Side-chain swaps in a minibinder against a protein-tyrosine-phosphatase

The starting design is a 64-residue minibinder that lays two helices against a protein-tyrosine-phosphatase from the Terrabacteria group.

Starting design: RPKINAFQATFNVLPARKLFRMIKDGRGNENAVRDLFDVLEQLIESGFTETALAVIEEMRRELQ

Target: MSAPTPITVLFVCMGNICRSPMAEAVFRHLVQEAGLADRIVIDSAGTGGWHAGEPPHRGTLAVLQRHGISADGQVARQITKADFANFTYIVAMDADNLRDLRMHDPRGCRTRLLLDYAPTTRTREVPDPYYSGGFDEVYALVTAGCQGLLAEIRREHGF

The predicted pose of the binder on its target:
Amino acid sequence: MSAPTPITVLFVCMGNICRSPMAEAVFRHLVQEAGLADRIVIDSAGTGGWHAGEPPHRGTLAVLQRHGISADGQVARQITKADFANFTYIVAMDADNLRDLRMHDPRGCRTRLLLDYAPTTRTREVPDPYYSGGFDEVYALVTAGCQGLLAEIRREHGF
Amino acid sequence: RPKINAFQATFNVLPARKLFRMIKDGRGNENAVRDLFDVLEQLIESGFTETALAVIEEMRRELQ
Repeated sequence: MSAPTPITVLFVCMGNICRSPMAEAVFRHLVQEAGLADRIVIDSAGTGGWHAGEPPHRGTLAVLQRHGISADGQVARQITKADFANFTYIVAMDADNLRDLRMHDPRGCRTRLLLDYAPTTRTREVPDPYYSGGFDEVYALVTAGCQGLLAEIRREHGF
Repeated sequence: RPKINAFQATFNVLPARKLFRMIKDGRGNENAVRDLFDVLEQLIESGFTETALAVIEEMRRELQ
């Protein structure tokens, strides 16, 4: 028997400790609830590398815990050249992330803002709670974006 | 902190510029200052000292 080729999703923010690990955990949770865990591969990375090796930020872990969502095993890492070959969906948290990704993407990968998948939100960008706080607001935005992303993947791939 | 390669070093330059602008515009905090030092240190520790110095020189010019 052969396994179908998985759909691959990478969430990206600057440090990979607040927004993108939250998005990874939320999206993994939604994918598991939808019964799609064996079809969708999920990861996250940072545009910067100085937090590599760190767990998600305490604020991210706290909000995920309140919602019963696991971030077990998540460790920050910096994006690599291989990520642009290995991931079909590359999802940026804000416009700076998107610009940085597109500047270095030689393949023209599908790179979009998370909130492009949630057009009813009032903002196009997920704010960085590392500098301003507001982890609950970030969680709400991230969840809306992840729900829309999953819906788009399901439509596009016939799930 | 793991060493980075040349591809990753070019990525580190972009967050460094963003962090500096946040601090200069009064939108930064102690974490932004710490991160700016951390990104520059990672460049140097990984062998990209010329890159780190170019970023520092850019920042000096923007302060004048």

On the binder's first helix, F7 and F11 cover a patch around target F84 and H104, while P15 sits by target M14, T47 and W50. The second helix runs along target W50, Y130 and Y131. Every structure here is computed, and each verdict on binding comes from scoring a predicted interface, not from measurement. Each step is compared with the running best, initially the starting design.

Step 1. What does D35→F do on the second helix?

Result: It ranks far worse. Aspartate hydrogen-bonds to target W50 and Y131. Phenylalanine touches target W50, H51 and Y130 but cannot make those bonds, which probably explains the drop.

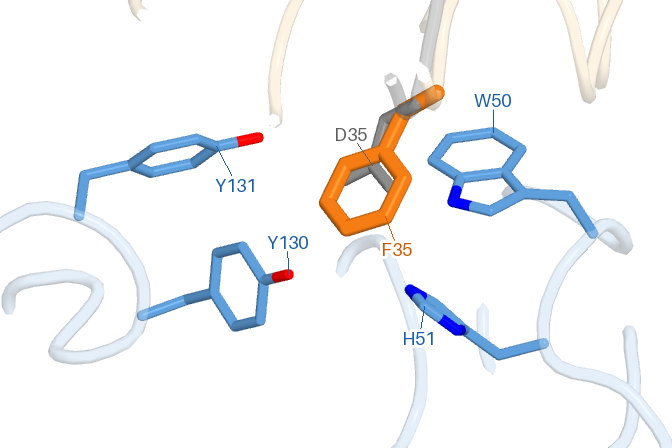
D35→F by target W50, H51, Y130 and Y131, with the old side chain gray, the new orange and target residues blue. Throughout, dashed lines are the polar contacts of just the one model drawn; the text counts only contacts that most of the models share.

Step 2. How does D35→W fare?

Result: The predicted effect is strongly negative. Tryptophan meets the same rings as phenylalanine and also forfeits aspartate's hydrogen bonds. Binder N31 gains a bond to target Y130, but binder N29 loses one to target Y131. Aromatic contact seems a poor substitute here.

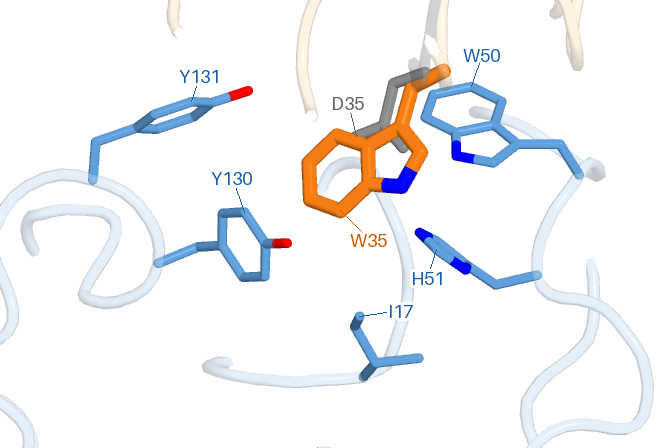
D35→W among target W50, H51, Y130 and Y131.

Step 3. What follows from F11→L on the first helix?

Result: It ranks better and becomes the running best. Phenylalanine contacts target T47, I79, F84, D100, L101 and H104, whereas the smaller leucine keeps only H104. The contacts do not explain the gain.

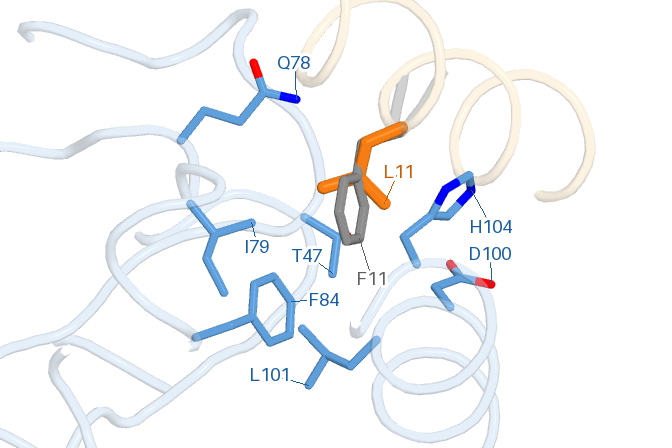
F11→L beside target T47, I79, F84 and H104.

Step 4. Does R1→F, at the binder's tip, matter?

Result: It is predicted to be harmless, without gain, and is not kept. Phenylalanine still leans on target W50, and arginine's hydrogen bond to that residue's backbone appears dispensable.

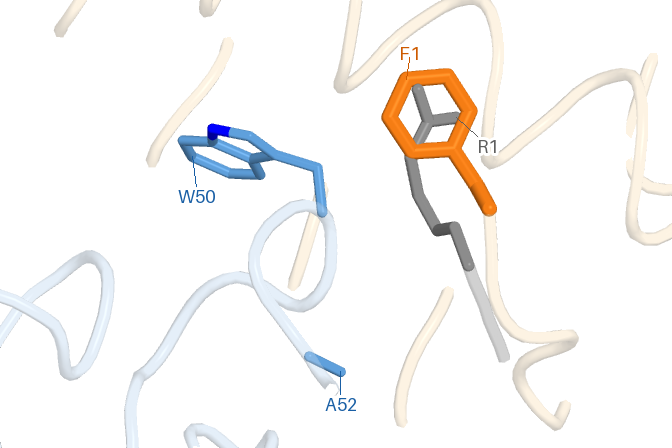
R1→F near target W50 and A52.

Step 5. What about L19→F with N31→T, one on each helix?

Result: The pair ranks worse. Binder position 19 keeps target W50 but trades Y131 for M14. Threonine stays against target Y130 and Y131 without asparagine's bond to the Y130 backbone. Binder K18 also loses its salt bridge to target D94. Either swap could be responsible.

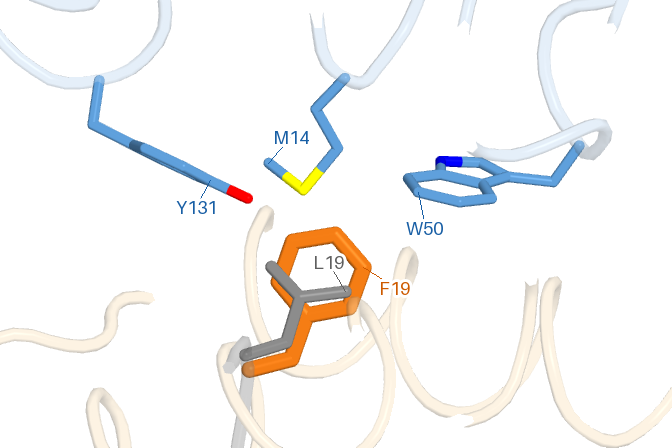
L19→F with target M14, W50 and Y131.

Step 6. How do I4→A and D35→N perform together?

Result: They are predicted to be harmful. Binder position 4, in the opening loop, only grazes target Q78 either way. Asparagine keeps the hydrogen bond to target Y131 but loses those to W50 and Y130. Replacing an acceptor oxygen with a donor group plausibly costs these bonds, though neither swap is tested alone.

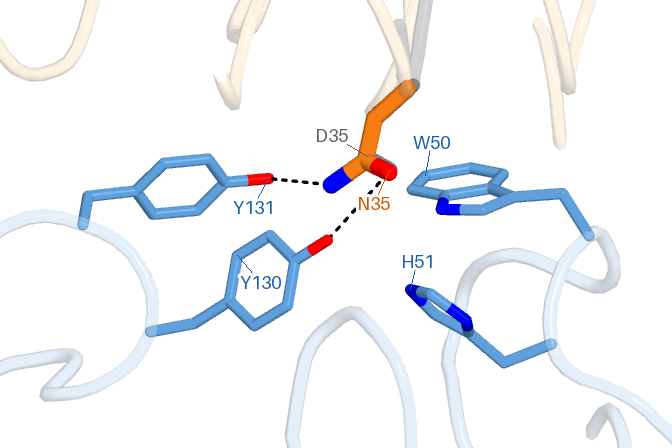
D35→N beside target W50, H51, Y130 and Y131.

Step 7. What happens with P2→A and F7→Q?

Result: The design ranks far worse. Alanine scarcely reaches target A52, where proline rested. Of the target residues around the phenylalanine, T80, K81, F84 and H104, glutamine retains only K81. Losing the ring's broad nonpolar surface is the likelier cause, but the pairing leaves that unproven.

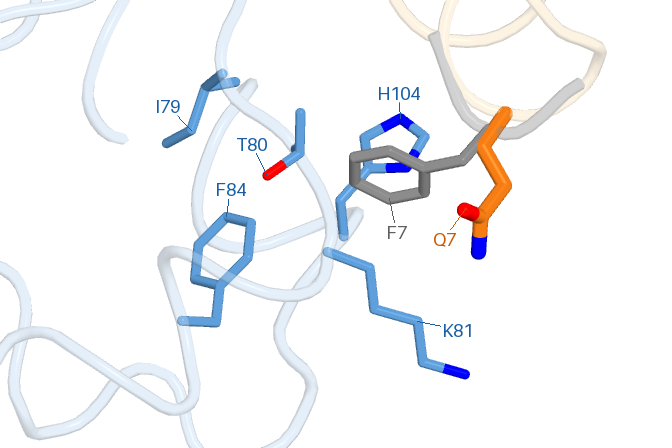
F7→Q by target T80, K81, F84 and H104.

Step 8. And P2→N alone?

Result: The ranking holds about level, and proline stays. Asparagine maintains contact with target A52 and bonds to its backbone, while binder R1 leaves target W50. Proline itself seems unnecessary.

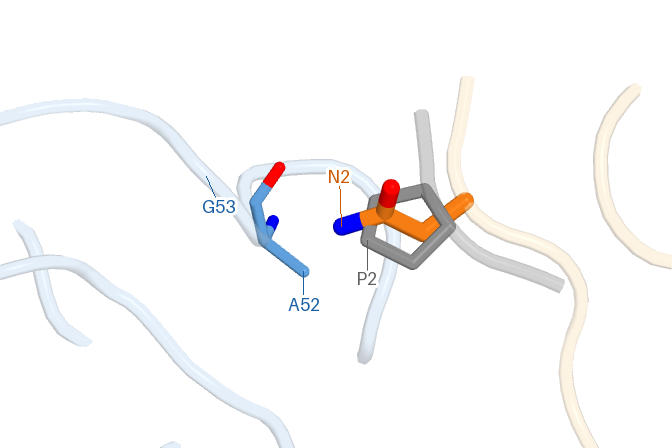
P2→N next to target A52 and G53.

Step 9. What is the effect of D38→T on the second helix?

Result: The predicted effect is negative. Both side chains lie against target W50, so the contacts offer no explanation. Lost charge or threonine's weaker preference for helices might contribute.

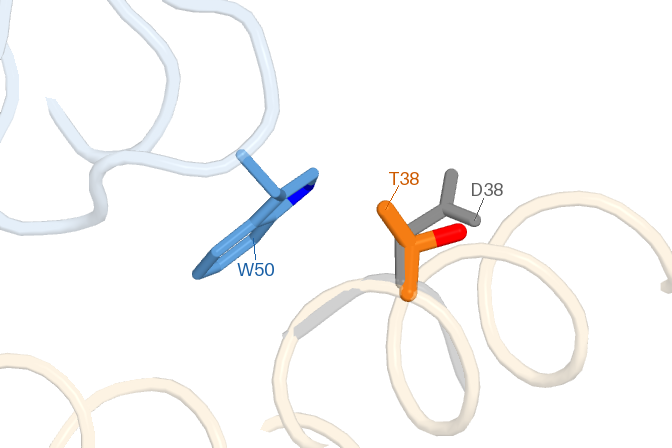
D38→T alongside target W50.

Step 10. How does the first helix take P15→D?

Result: The swap is predicted to be helpful and joins L11 in the running best. Aspartate preserves contact with target M14, T47 and W50 and adds hydrogen bonds to T47 and the G48 backbone. These may outweigh the like charge of nearby target D100, and removing proline may also ease the helix. Binder K18 shifts its salt bridging from target D94 and D96 to D100.

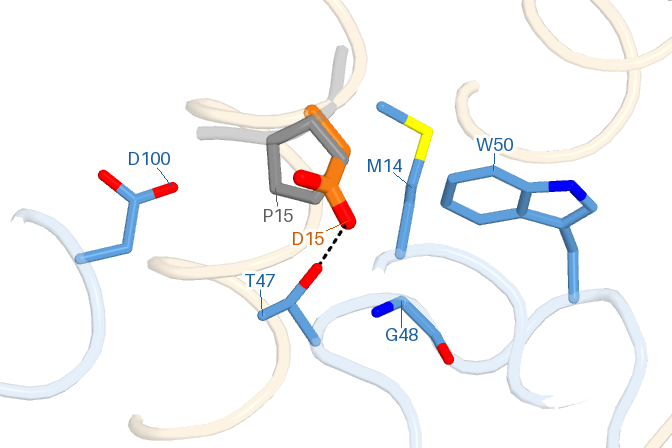
P15→D among target M14, T47, G48, W50 and D100.

Step 11. What does Q42→M do on the second helix?

Result: It ranks about the same and is set aside. Glutamine bonds to the backbone of target G49 and W50, while methionine simply rests against both, apparently an even trade.

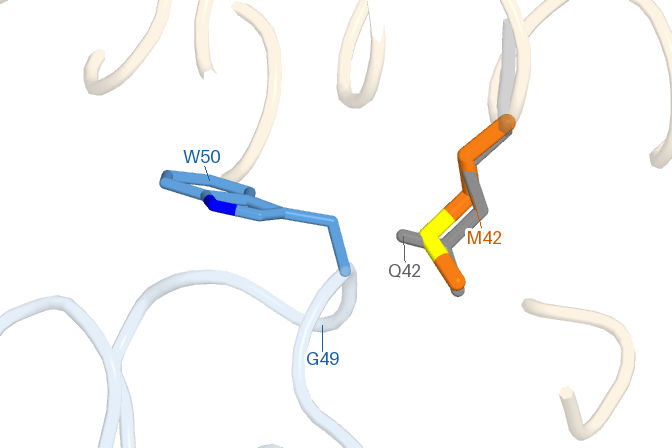
Q42→M at target G49 and W50.

Step 12. How does Q8→K compare on the first helix?

Result: The predicted effect is neutral, so glutamine remains. Lysine loses the bond to the backbone of target I79 but still touches target Q78 and bonds to it through its own main chain, which needs no particular side chain.

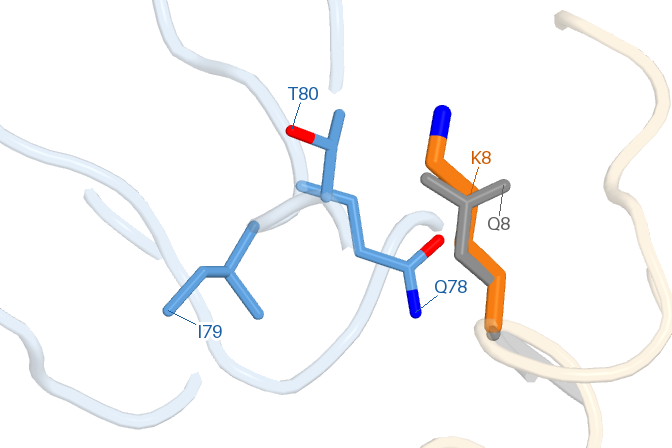
Q8→K near target Q78, I79 and T80.

Step 13. What comes of combining R1→F and I4→E?

Result: The ranking hardly moves, and neither is kept. Glutamate reaches target T80 and K81, bonding to the latter's backbone, while binder positions 1 and 2 release target W50 and A52. The gains and losses may cancel.

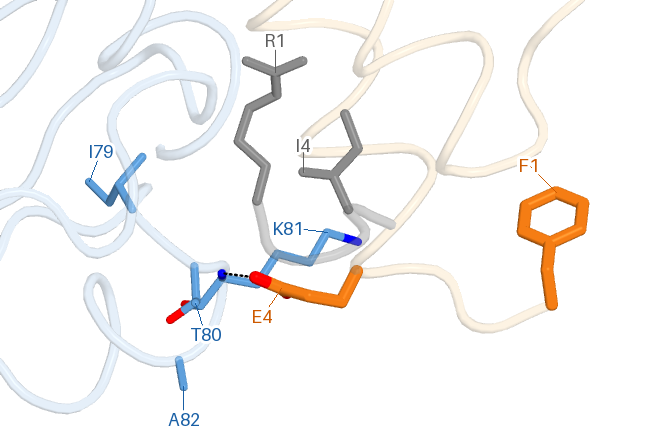
I4→E and R1→F, with the old binder overlaid on the new pose, by target I79, T80, K81 and A82.

Step 14. Where does R1→H rank?

Result: Roughly level with the running best, which stands. Histidine touches target W50 as arginine does, and binder L11 regains target H104 without evident benefit.

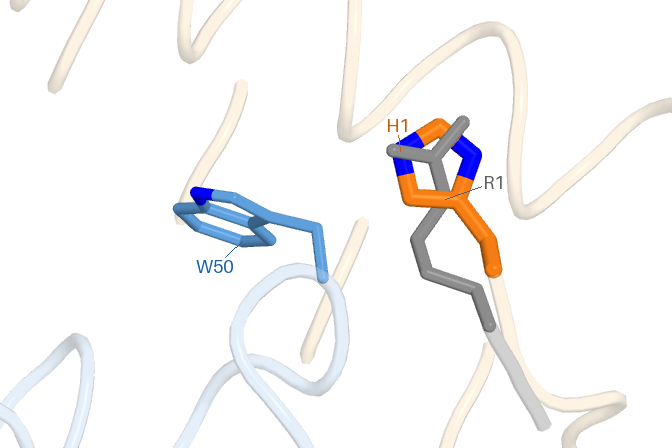
R1→H beside target W50.

Step 15. What do D15→F and N31→V do together?

Result: They are predicted to be very harmful. Neither new side chain can supply the old hydrogen bonds, from binder D15 to target T47 and G48 and from binder N31 to target Y130. The binder cannot be placed reliably, so its new contacts and each swap's share are unknown.

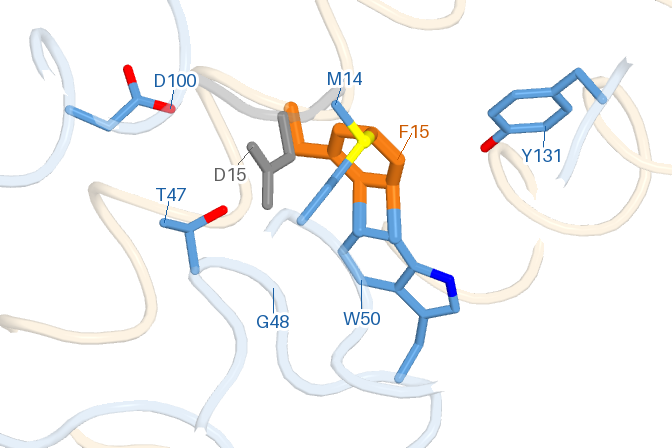
D15→F with target M14, T47, G48, W50 and D100.

Step 16. How does I4→E behave alone?

Result: It makes little predicted difference and is dropped. Isoleucine only brushes target Q78, and glutamate finds no lasting partner. Binder R1 and P2 lose their contacts too, suggesting that this loop contributes little.

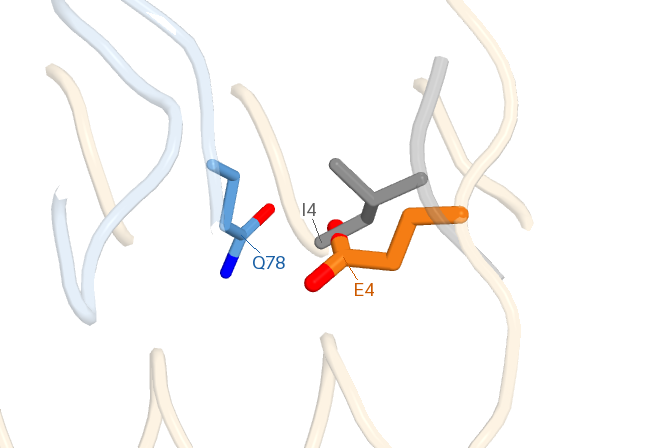
I4→E near target Q78.

Step 17. What about L11→F with V39→A?

Result: The pair ranks better and is kept. Leucine by now only skims the target, whereas phenylalanine settles against target T47, I79, D100 and H104. On the second helix, alanine touches target W50 as valine did, and binder N12 now reaches that ring too. Neither swap can be credited alone, especially as leucine ranks better in step 3.

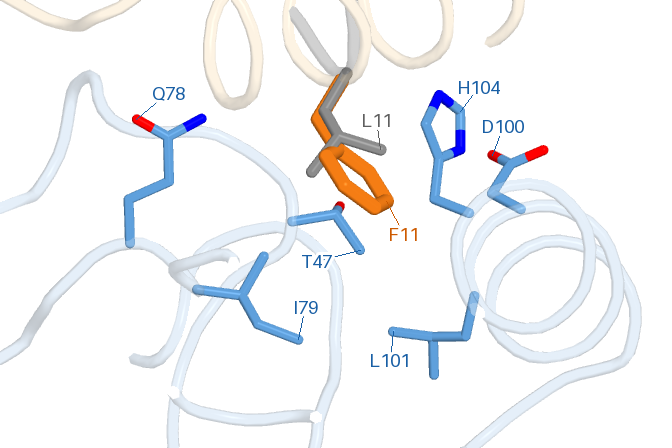
L11→F among target T47, I79, D100 and H104.

This design is the overall best. It differs from the start only by P15→D and V39→A, yet ranks far better, with a confidently predicted interface.

Final design: RPKINAFQATFNVLDARKLFRMIKDGRGNENAVRDLFDALEQLIESGFTETALAVIEEMRRELQ

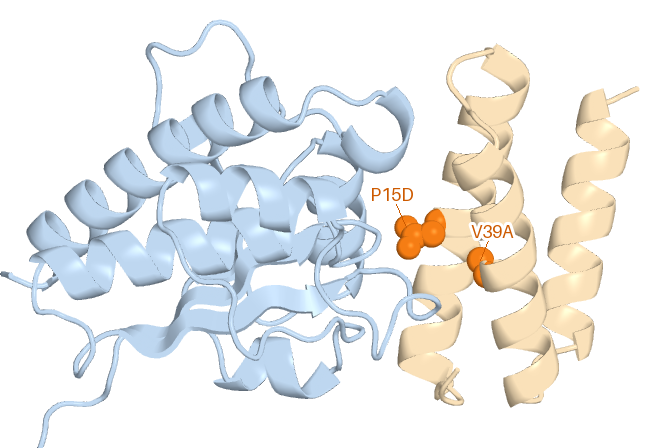
The final complex, with the target pale blue, the binder pale orange and side chains changed from the start as orange spheres.

The predictions favor a binder that surrounds target W50 and supplies hydrogen bonds around it. Aspartate suits position 15, facing target T47 and G48, and position 35, facing target W50 and Y131. They also favor keeping binder D38 and, on evidence from paired swaps, F7, L19 and N31. Position 11 takes a hydrophobic side chain whose best size may depend on its surroundings, with phenylalanine doing well alongside D15 and a small A39.

The swaps tried at binder positions 1, 8 and 42, along with P2→N and I4→E, change little. The predictions argue most clearly against aromatic rings at 35 and threonine at 38, and also against giving up the ring at 7 or making 15 and 31 nonpolar together.